# Nanobody mutations at a kinesin light chain interface

The target is kinesin light chain, possibly a single domain of it: MYGKKGQYEQAIKYYEESLKMNKLVYQDEPHPNVANTFNDLGNVYNAYKQYDQAIKCYEESLMMSKLIYQDEPHPDVAAPLDGLGLAYNAKGQYEMAIKYHEESLKLNKLIYQDEPHPSIADSFNNLGLTYRYKGQYEQAIRYYEESLKINKLIYHIEPHPIVAVSFNNLGLAYRAKGQYDQAINYLIQALKLLS

The starting nanobody, numbered sequentially along its chain: QVQLQESGGGLVQPGGSLRLSCAASGSTDGIKLMGWYRQVPGKERELVATIISSGKTAFADSARGRFTISRGNAKNTVYLQMNNLKPEDTAVYYCWSRKGFFSSRETWGQGTQVTVSS

Modelled complex:
Amino acid sequence: MYGKKGQYEQAIKYYEESLKMNKLVYQDEPHPNVANTFNDLGNVYNAYKQYDQAIKCYEESLMMSKLIYQDEPHPDVAAPLDGLGLAYNAKGQYEMAIKYHEESLKLNKLIYQDEPHPSIADSFNNLGLTYRYKGQYEQAIRYYEESLKINKLIYHIEPHPIVAVSFNNLGLAYRAKGQYDQAINYLIQALKLLS
Amino acid sequence: QVQLQESGGGLVQPGGSLRLSCAASGSTDGIKLMGWYRQVPGKERELVATIISSGKTAFADSARGRFTISRGNAKNTVYLQMNNLKPEDTAVYYCWSRKGFFSSRETWGQGTQVTVSS
């Protein structure tokens, strides 16, 4: 085995064969399984750092999901939007990344209607990450704080690794802003949850 | 072998309307999707709207509620009705078609300029 490169290439091959079979099974019509297969293939390309190919796959998933669900908010529409946001962020195209993550956040808020949900926390975290890479640290902190608030509501009585990730992200953003005392405080909280 | 011919672009004031049309010719059997992309110079093309043979549609978030897409009686013509146009809608609009949902056989038009004065 040649390690991760061979695994990514084999996964790509299997998803492409799945898409060929889906054409026969679903008679060349939009279907959630095909949309999800495109999204999963996008995730493989994104992990393989083939960002242009990932974006193409997410765009196909997004178009198909919109054709299926029309005006209905649906997780299958939000997922490829998050994928596009992550891929554009990795390419350094932060305005595009923000656009897609904000669209996903808007949908997730409609889907889950003010209930704490991991998808909403993830959308806030992704926006925080993108603003941090863009150098807008105050905005990044606001988004990370929203993500942390939601994750604490979900996991309120147990130490949880995702809450530690939220603390770590806040620590990194405060450090980048030059507020080292607050950064140290958050990083210590992250370490306490991981121990 | 599919050729796409756009028309209907032009200059319009903010709040105005334009209707773009696109006619497909040549080997049009099996066209499943038709629609519109737009491109602002220096940016990537963005899907604006698409319509499939069953009549279902999909729109970019920025177009939802302002634009409608329809097929003509000949079924190889597609129209984009653009209402309440804004300066940010200024772009080259490309007609686009695909012979199957899963096919890589895509055809692009030459593009038509839409300019919304600021």
């Amino acid at each position: 085995m040649y390690g991760k490169k061979g695994q990514y290439e084999q996964a790509i091959k299997y998803y492409e064969e799945s898409l060929k079979m889906n054409k026969l099974v679903y008679q060349d019509e939009p279907h959630p399984n095909v949309a999800n297969t495109f999204n999963d293939l996008g995730n493989v390309y994104n992990a393989y750092k083939q960002y242009d190919q990932a974006i193409k796959c997410y765009e196909e998933s997004l178009m198909m999901s919109k054709l299926i669900y029309q005006d209905e908010p649906h997780p299958d529409v939000a997922a490829p939007l998050d994928g596009l946001g992550l891929a554009y962020n990795a390419k350094g195209q932060y305005e595009m990344a923000i656009k897609y993550h904000e669209e996903s956040l808007k949908l997730n808020k409609l889907i889950y209607q003010d209930e704490p949900h991991p998808s909403i926390a993830d959308s806030f975290n992704n926006l925080g990450l993108t603003y941090r890479y863009k150098g807008q640290y105050e905005q990044a902190i606001r988004y990370y704080e929203e993500s942390l608030k939601i994750n604490k509501l979900i996991y309120h009585i147990e130490p949880h690794p995702i809450v530690a990730v939220s603390f770590n992200n806040l620590g990194l953003a405060y450090r980048a802003k030059g507020q080292y005392d607050q950064a140290i405080n958050y990083l210590i909280q992250a370490l306490k949850l991981l121990s | 072998q599919v050729q796409l011919q756009e028309s209907g672009g032009g200059l319009v004031q903010p709040g105005g309307s334009l209707r773009l049309s696109c006619a497909a010719s040549g080997s049009t059997d099996g066209i499943k999707l038709m629609g519109w992309y737009r491109q602002v110079p220096g940016k990537e093309r963005e899907l604006v709207a698409t319509i499939i043979s069953s009549g279902k549609t999909a729109f970019a978030d920025s177009a939802r509620g302002r634009f409608t897409i329809s097929r003509g009686n000949a079924k190889n013509t597609v129209y984009l009705q653009m209402n309440n146009l804004k300066p940010e809608d200024t772009a080259v609009y490309y007609c686009w078609s695909r012979k199957g949902f899963f096919s890589s056989r895509e055809t692009w038009g030459q593009g038509t300029q839409v300019t919304v004065s600021s």

All structures and binding changes here are computer predictions, not measurements.

## The CDR3 and CDR1 loops

What happens with tryptophan in place of Phe101? This CDR3 phenylalanine lies against target Asp28, Glu29, Pro30, Met64 and Leu67.

Result: Predicted affinity rises, and the variant becomes the baseline. Trp101 keeps a backbone hydrogen bond to Asp28, leaves Glu29 and reaches target Met63. The larger ring probably covers more of this methionine-rich surface.

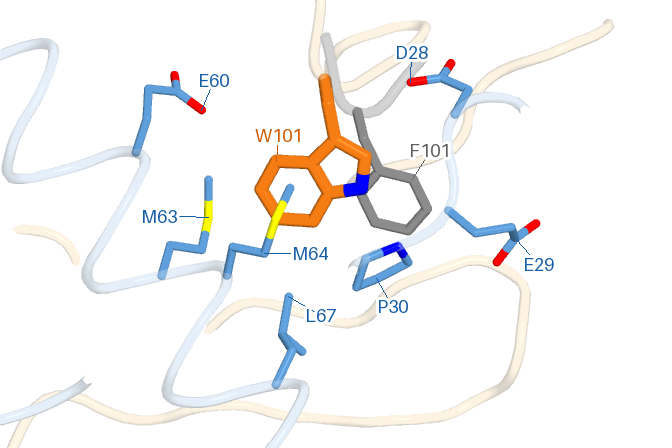
Tryptophan in place of Phe101 near Asp28, Met63 and Met64, with the old side chain gray, the new one orange and target residues blue. Each close-up shows one of several predicted models, with close polar atoms joined by dashes; the description keeps to bonds found in a majority of the models.

How does tyrosine fare in place of Arg98? This CDR3 arginine forms a salt bridge with target Glu60.

Result: The mutation is predicted to impair binding severely, and the complex cannot be modelled reliably. A neutral ring cannot reproduce the charge pairing, which may explain the loss.

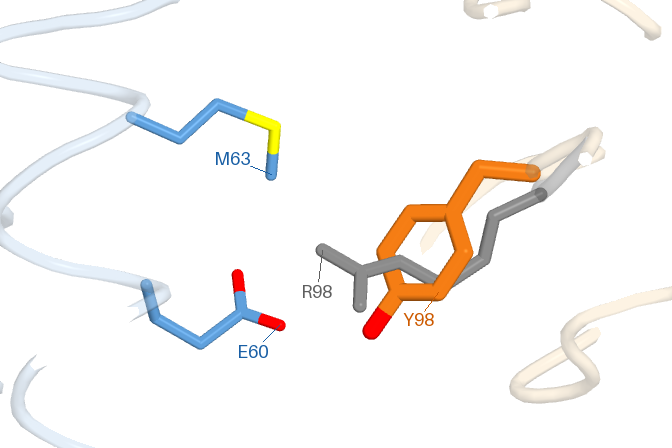
Tyrosine in place of Arg98, overlaid on the baseline pose near target Glu60 and Met63.

What about glutamate in place of Lys32 together with arginine in place of Leu33? In CDR1, the lysine pairs with target Glu29 and hydrogen-bonds to the backbone of Asp28, while the leucine touches target Met63.

Result: The pair is computed to be favorable and carries forward. Glu32 only grazes Asp28, but Arg33 gives Glu60 a second salt bridge. That bridge may outweigh the lost one, though neither mutation is tested alone.

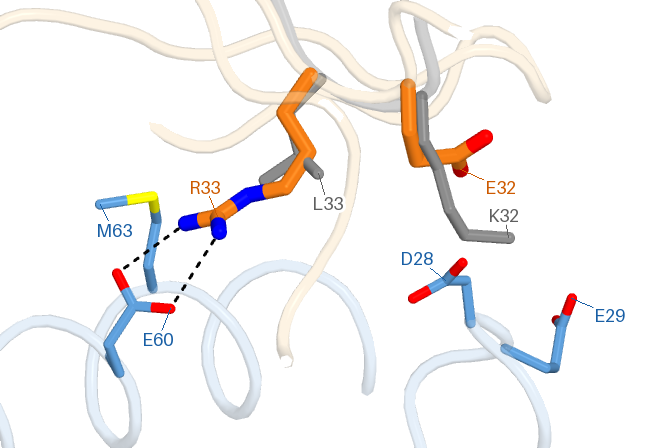
Glutamate in place of Lys32 and arginine in place of Leu33, near target Asp28, Glu29, Glu60 and Met63.

What follows from glycine in place of the binder's Lys99 and aspartate in place of Phe102? The lysine just brushes target Asp28, and the phenylalanine covers target Leu19, Asn22, Lys23 and Val34.

Result: Together they are predicted to improve binding, and both join the baseline. Gly99 makes no lasting contact, Asp102 forms a salt bridge with Lys23, and binder Lys56 pairs with target Glu29. Trp101 now occupies the patch that Phe102 covered. The loop seems to have rearranged, and neither mutation can take sole credit.

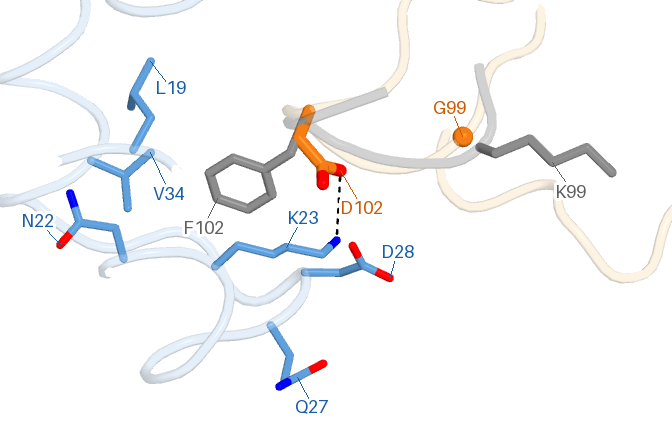
Glycine in place of Lys99 and aspartate in place of Phe102, near target Leu19, Lys23 and Asp28.

## CDR2 and CDR3 against the helices

Can histidine serve in place of both Ala58 and Trp101? The CDR2 alanine sits against target Lys66 and Leu67. The tryptophan contacts target Leu19, Asn22, Lys23, Asp28, Val34, Phe38 and Met64, and hydrogen-bonds to the backbone of Gln27.

Result: Predicted affinity falls sharply, and no dependable pose emerges. Histidine may crowd position 58, underfill the tryptophan's site, or both.

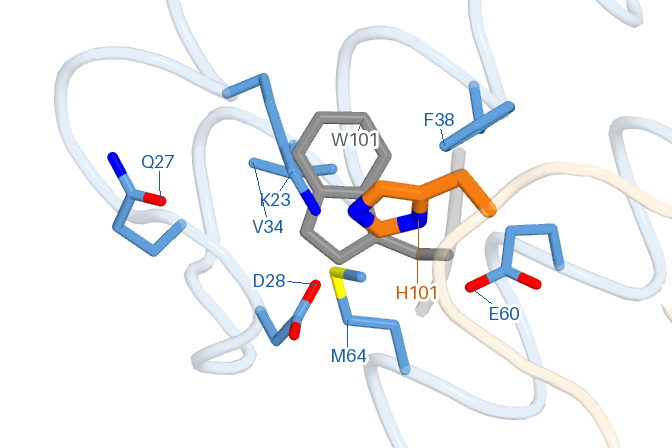
Histidine in place of Trp101, overlaid on the baseline pose near target Val34, Phe38 and Met64.

What does tryptophan do in place of Thr50? This CDR2 threonine rests on target Met63.

Result: The mutation is predicted to destabilize the complex and is dropped. Trp50 touches Glu60 as well as Met63, but binder Arg33 leaves Met63 and binder Thr57 loses its backbone hydrogen bond to target Gln70. The bulky ring probably displaces its neighbors.

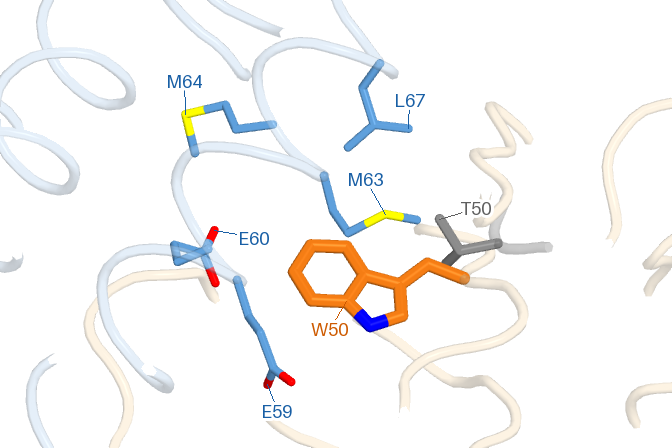
Tryptophan in place of Thr50, near target Glu60, Met63 and Leu67.

And leucine in place of Trp96? This CDR3 tryptophan also leans on target Met63.

Result: Predicted affinity is essentially unchanged, so the baseline keeps Trp96. Both Leu96 and binder Arg33 lose touch with Met63, suggesting that these particular contacts contribute little.

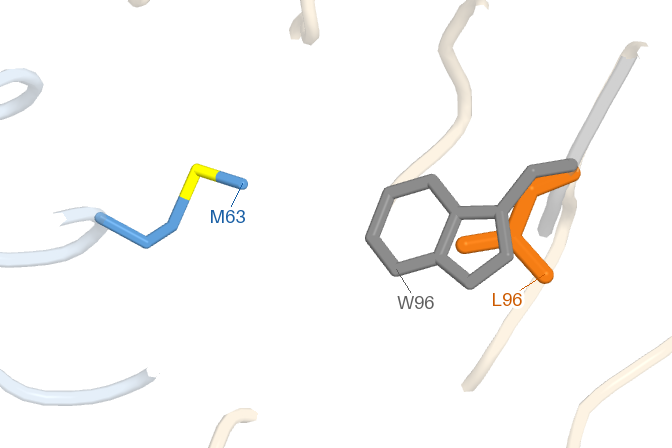
Leucine in place of Trp96, beside target Met63.

## Around target Glu60 and Lys23

What happens with glutamine in place of Arg33 and alanine in place of Arg98? Both arginines form salt bridges with target Glu60, and Arg33 also touches Met63.

Result: This variant is computed to be strongly unfavorable, and its placement on the target is uncertain. Removing both of Glu60's positive partners is a plausible cause, though their shares cannot be separated here.

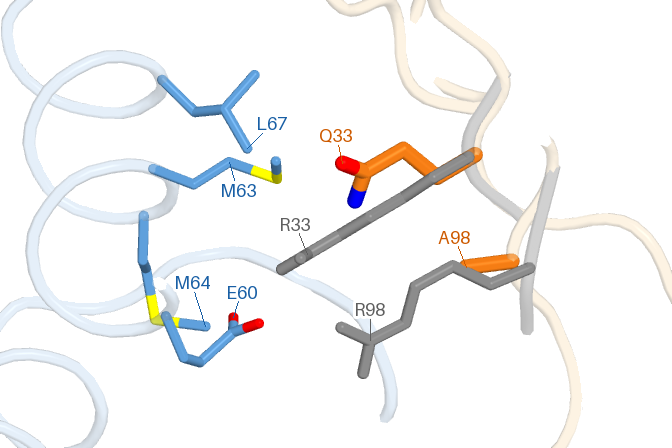
Glutamine in place of Arg33 and alanine in place of Arg98, overlaid on the baseline pose near target Glu60 and Met63.

How do leucine in place of Arg33 and phenylalanine in place of Trp101 fare? These starting residues replace an arginine touching target Glu60 and Met63, and a tryptophan spanning the patch around target Val34 and Phe38.

Result: The pair is predicted to impair binding greatly. Leu33 touches only Met63, and Phe101 only Met64. A salt bridge and most of the aromatic packing vanish together, and either could contribute.

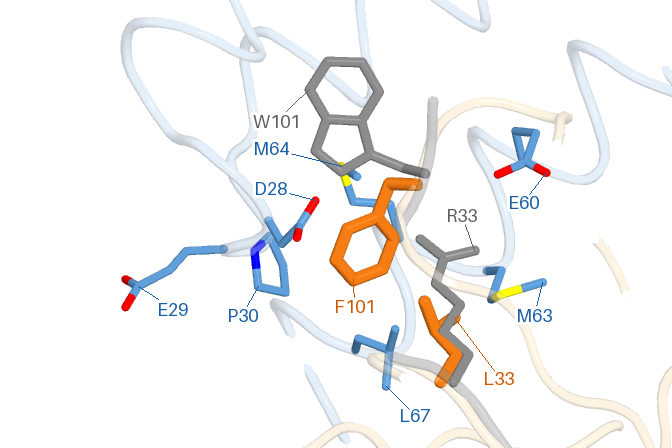
Leucine in place of Arg33 and phenylalanine in place of Trp101, near target Glu60, Met63 and Met64.

What about isoleucine in place of Trp96 with glutamine in place of Asp102? The tryptophan touches target Met63, while the aspartate pairs with target Lys23 and lies near the like-charged Asp28.

Result: Predicted affinity falls steeply. Ile96 has no steady partner, Gln102 moves to target Leu19 and Lys20, and binder Arg98 loses its bridge to Glu60. Since leucine is tolerated at 96, the two lost salt bridges are likelier causes than the missing ring, although isoleucine may behave differently.

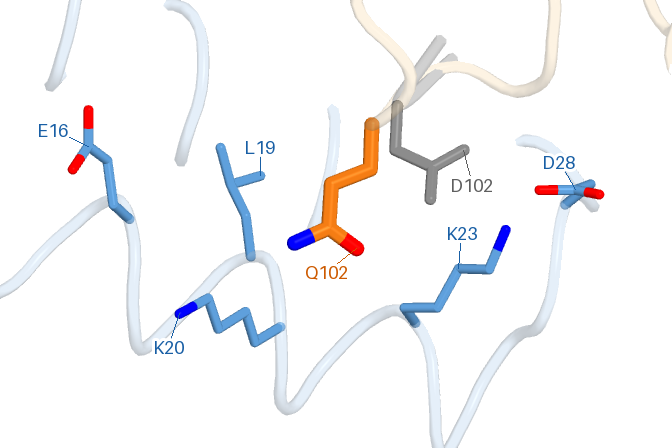
Glutamine in place of Asp102, near target Leu19, Lys20 and Lys23.

## CDR2 beside target Pro30

How does phenylalanine behave in place of Ile52? The isoleucine packs against target Pro30 and Leu67.

Result: The mutation is predicted to destabilize the complex greatly, leaving no trustworthy pose. Both side chains are hydrophobic, so the ring's size or shape is the likely problem.

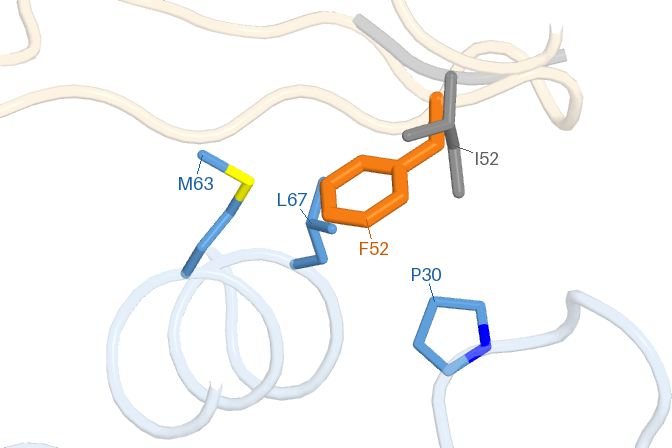
Phenylalanine in place of Ile52, overlaid on the baseline pose near target Pro30 and Leu67.

What does asparagine do in place of Ser54? The serine makes only glancing contact with target Glu29.

Result: The mutation is computed to be about neutral, and Ser54 stays. Asn54 gains a hydrogen bond to Glu29, but at the interface's edge such a bond may merely replace one to water.

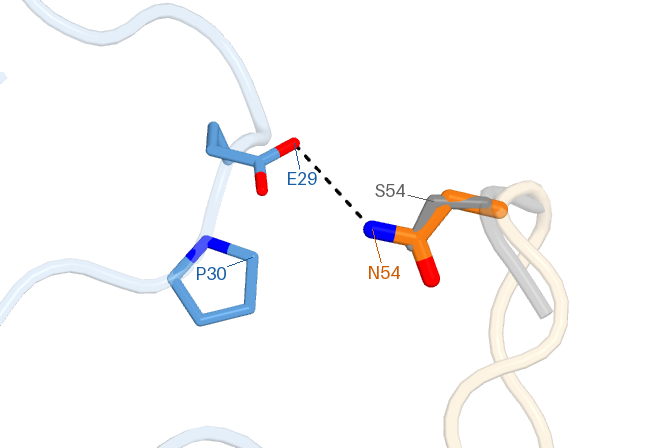
Asparagine in place of Ser54, near target Glu29 and Pro30.

## CDR3 and CDR1 around the target's methionines

What follows from glycine in place of Arg98? The arginine shares target Glu60 with binder Arg33.

Result: A large fall in affinity is predicted. Gly98 makes no stable contact with the target. With tyrosine also faring poorly here, the arginine's charge and reach appear to matter, even when Arg33 is present.

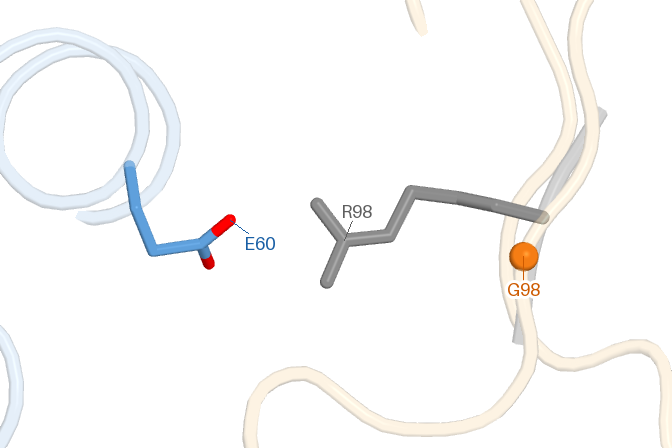
Glycine in place of Arg98, beside target Glu60.

And tyrosine in place of Arg33? This arginine pairs with target Glu60 and lies on Met63.

Result: Predicted affinity rises, and this variant becomes the baseline. Tyr33 gives up the salt bridge but packs against both Met63 and target Leu67. With Arg98 still serving Glu60, covering nonpolar surface is probably worth more than a second charge.

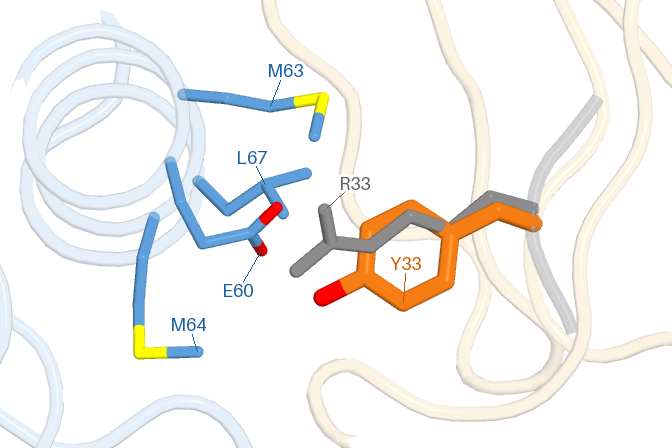
Tyrosine in place of Arg33, near target Glu60, Met63 and Leu67.

What happens with glutamine in place of Trp101? The tryptophan still covers the patch that includes target Leu19, Val34, Phe38 and Met64.

Result: This is computed to be highly unfavorable, and the model finds no convincing arrangement. A smaller, polar side chain presumably cannot fill that largely hydrophobic site.

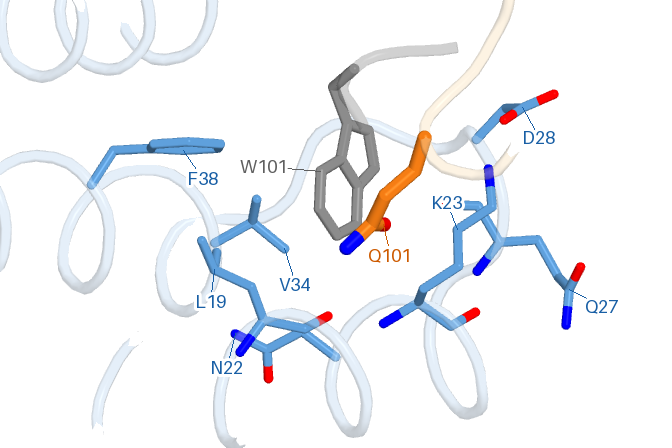
Glutamine in place of Trp101, overlaid on the baseline pose near target Leu19, Val34 and Phe38.

## What this target wants from a binder

The best design carries Glu32, Tyr33, Gly99, Trp101 and Asp102. It is predicted to bind far better than the start, with a confidently modelled interface.

Its sequence: QVQLQESGGGLVQPGGSLRLSCAASGSTDGIEYMGWYRQVPGKERELVATIISSGKTAFADSARGRFTISRGNAKNTVYLQMNNLKPEDTAVYYCWSRGGWDSSRETWGQGTQVTVSS

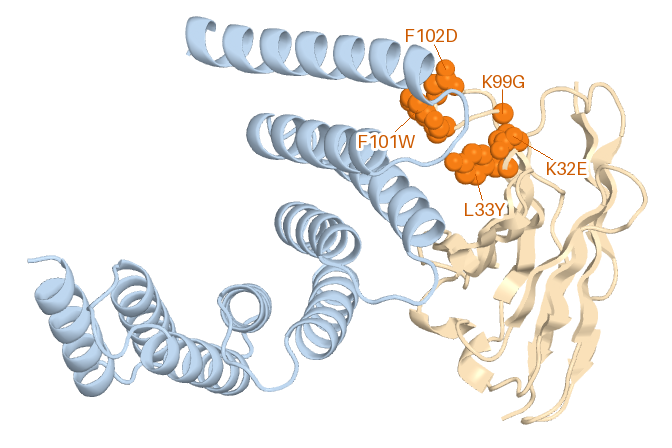
The final complex, with the target pale blue, the binder pale orange and side chains that differ from the start as orange spheres.

The predictions favor tryptophan at binder position 101, filling the patch around target Leu19, Val34, Phe38 and Met64, and arginine at 98, paired with target Glu60. They favor tyrosine at 33 over target Met63 and Leu67, with the compact Thr50 and Ile52 nearby. Aspartate at 102 appears to suit target Lys23, though it is only tested alongside other mutations. Positions 54 and 96 each tolerate a substitution without predicted gain.

The final model also has salt bridges from binder Glu46, Asp61 and Arg64 to target Lys99, Lys106 and Asp71, respectively, but no variant tests them.

The predictions argue against removing the charge at 98, shrinking the ring at 101, or putting bulky aromatics at 50 or 52.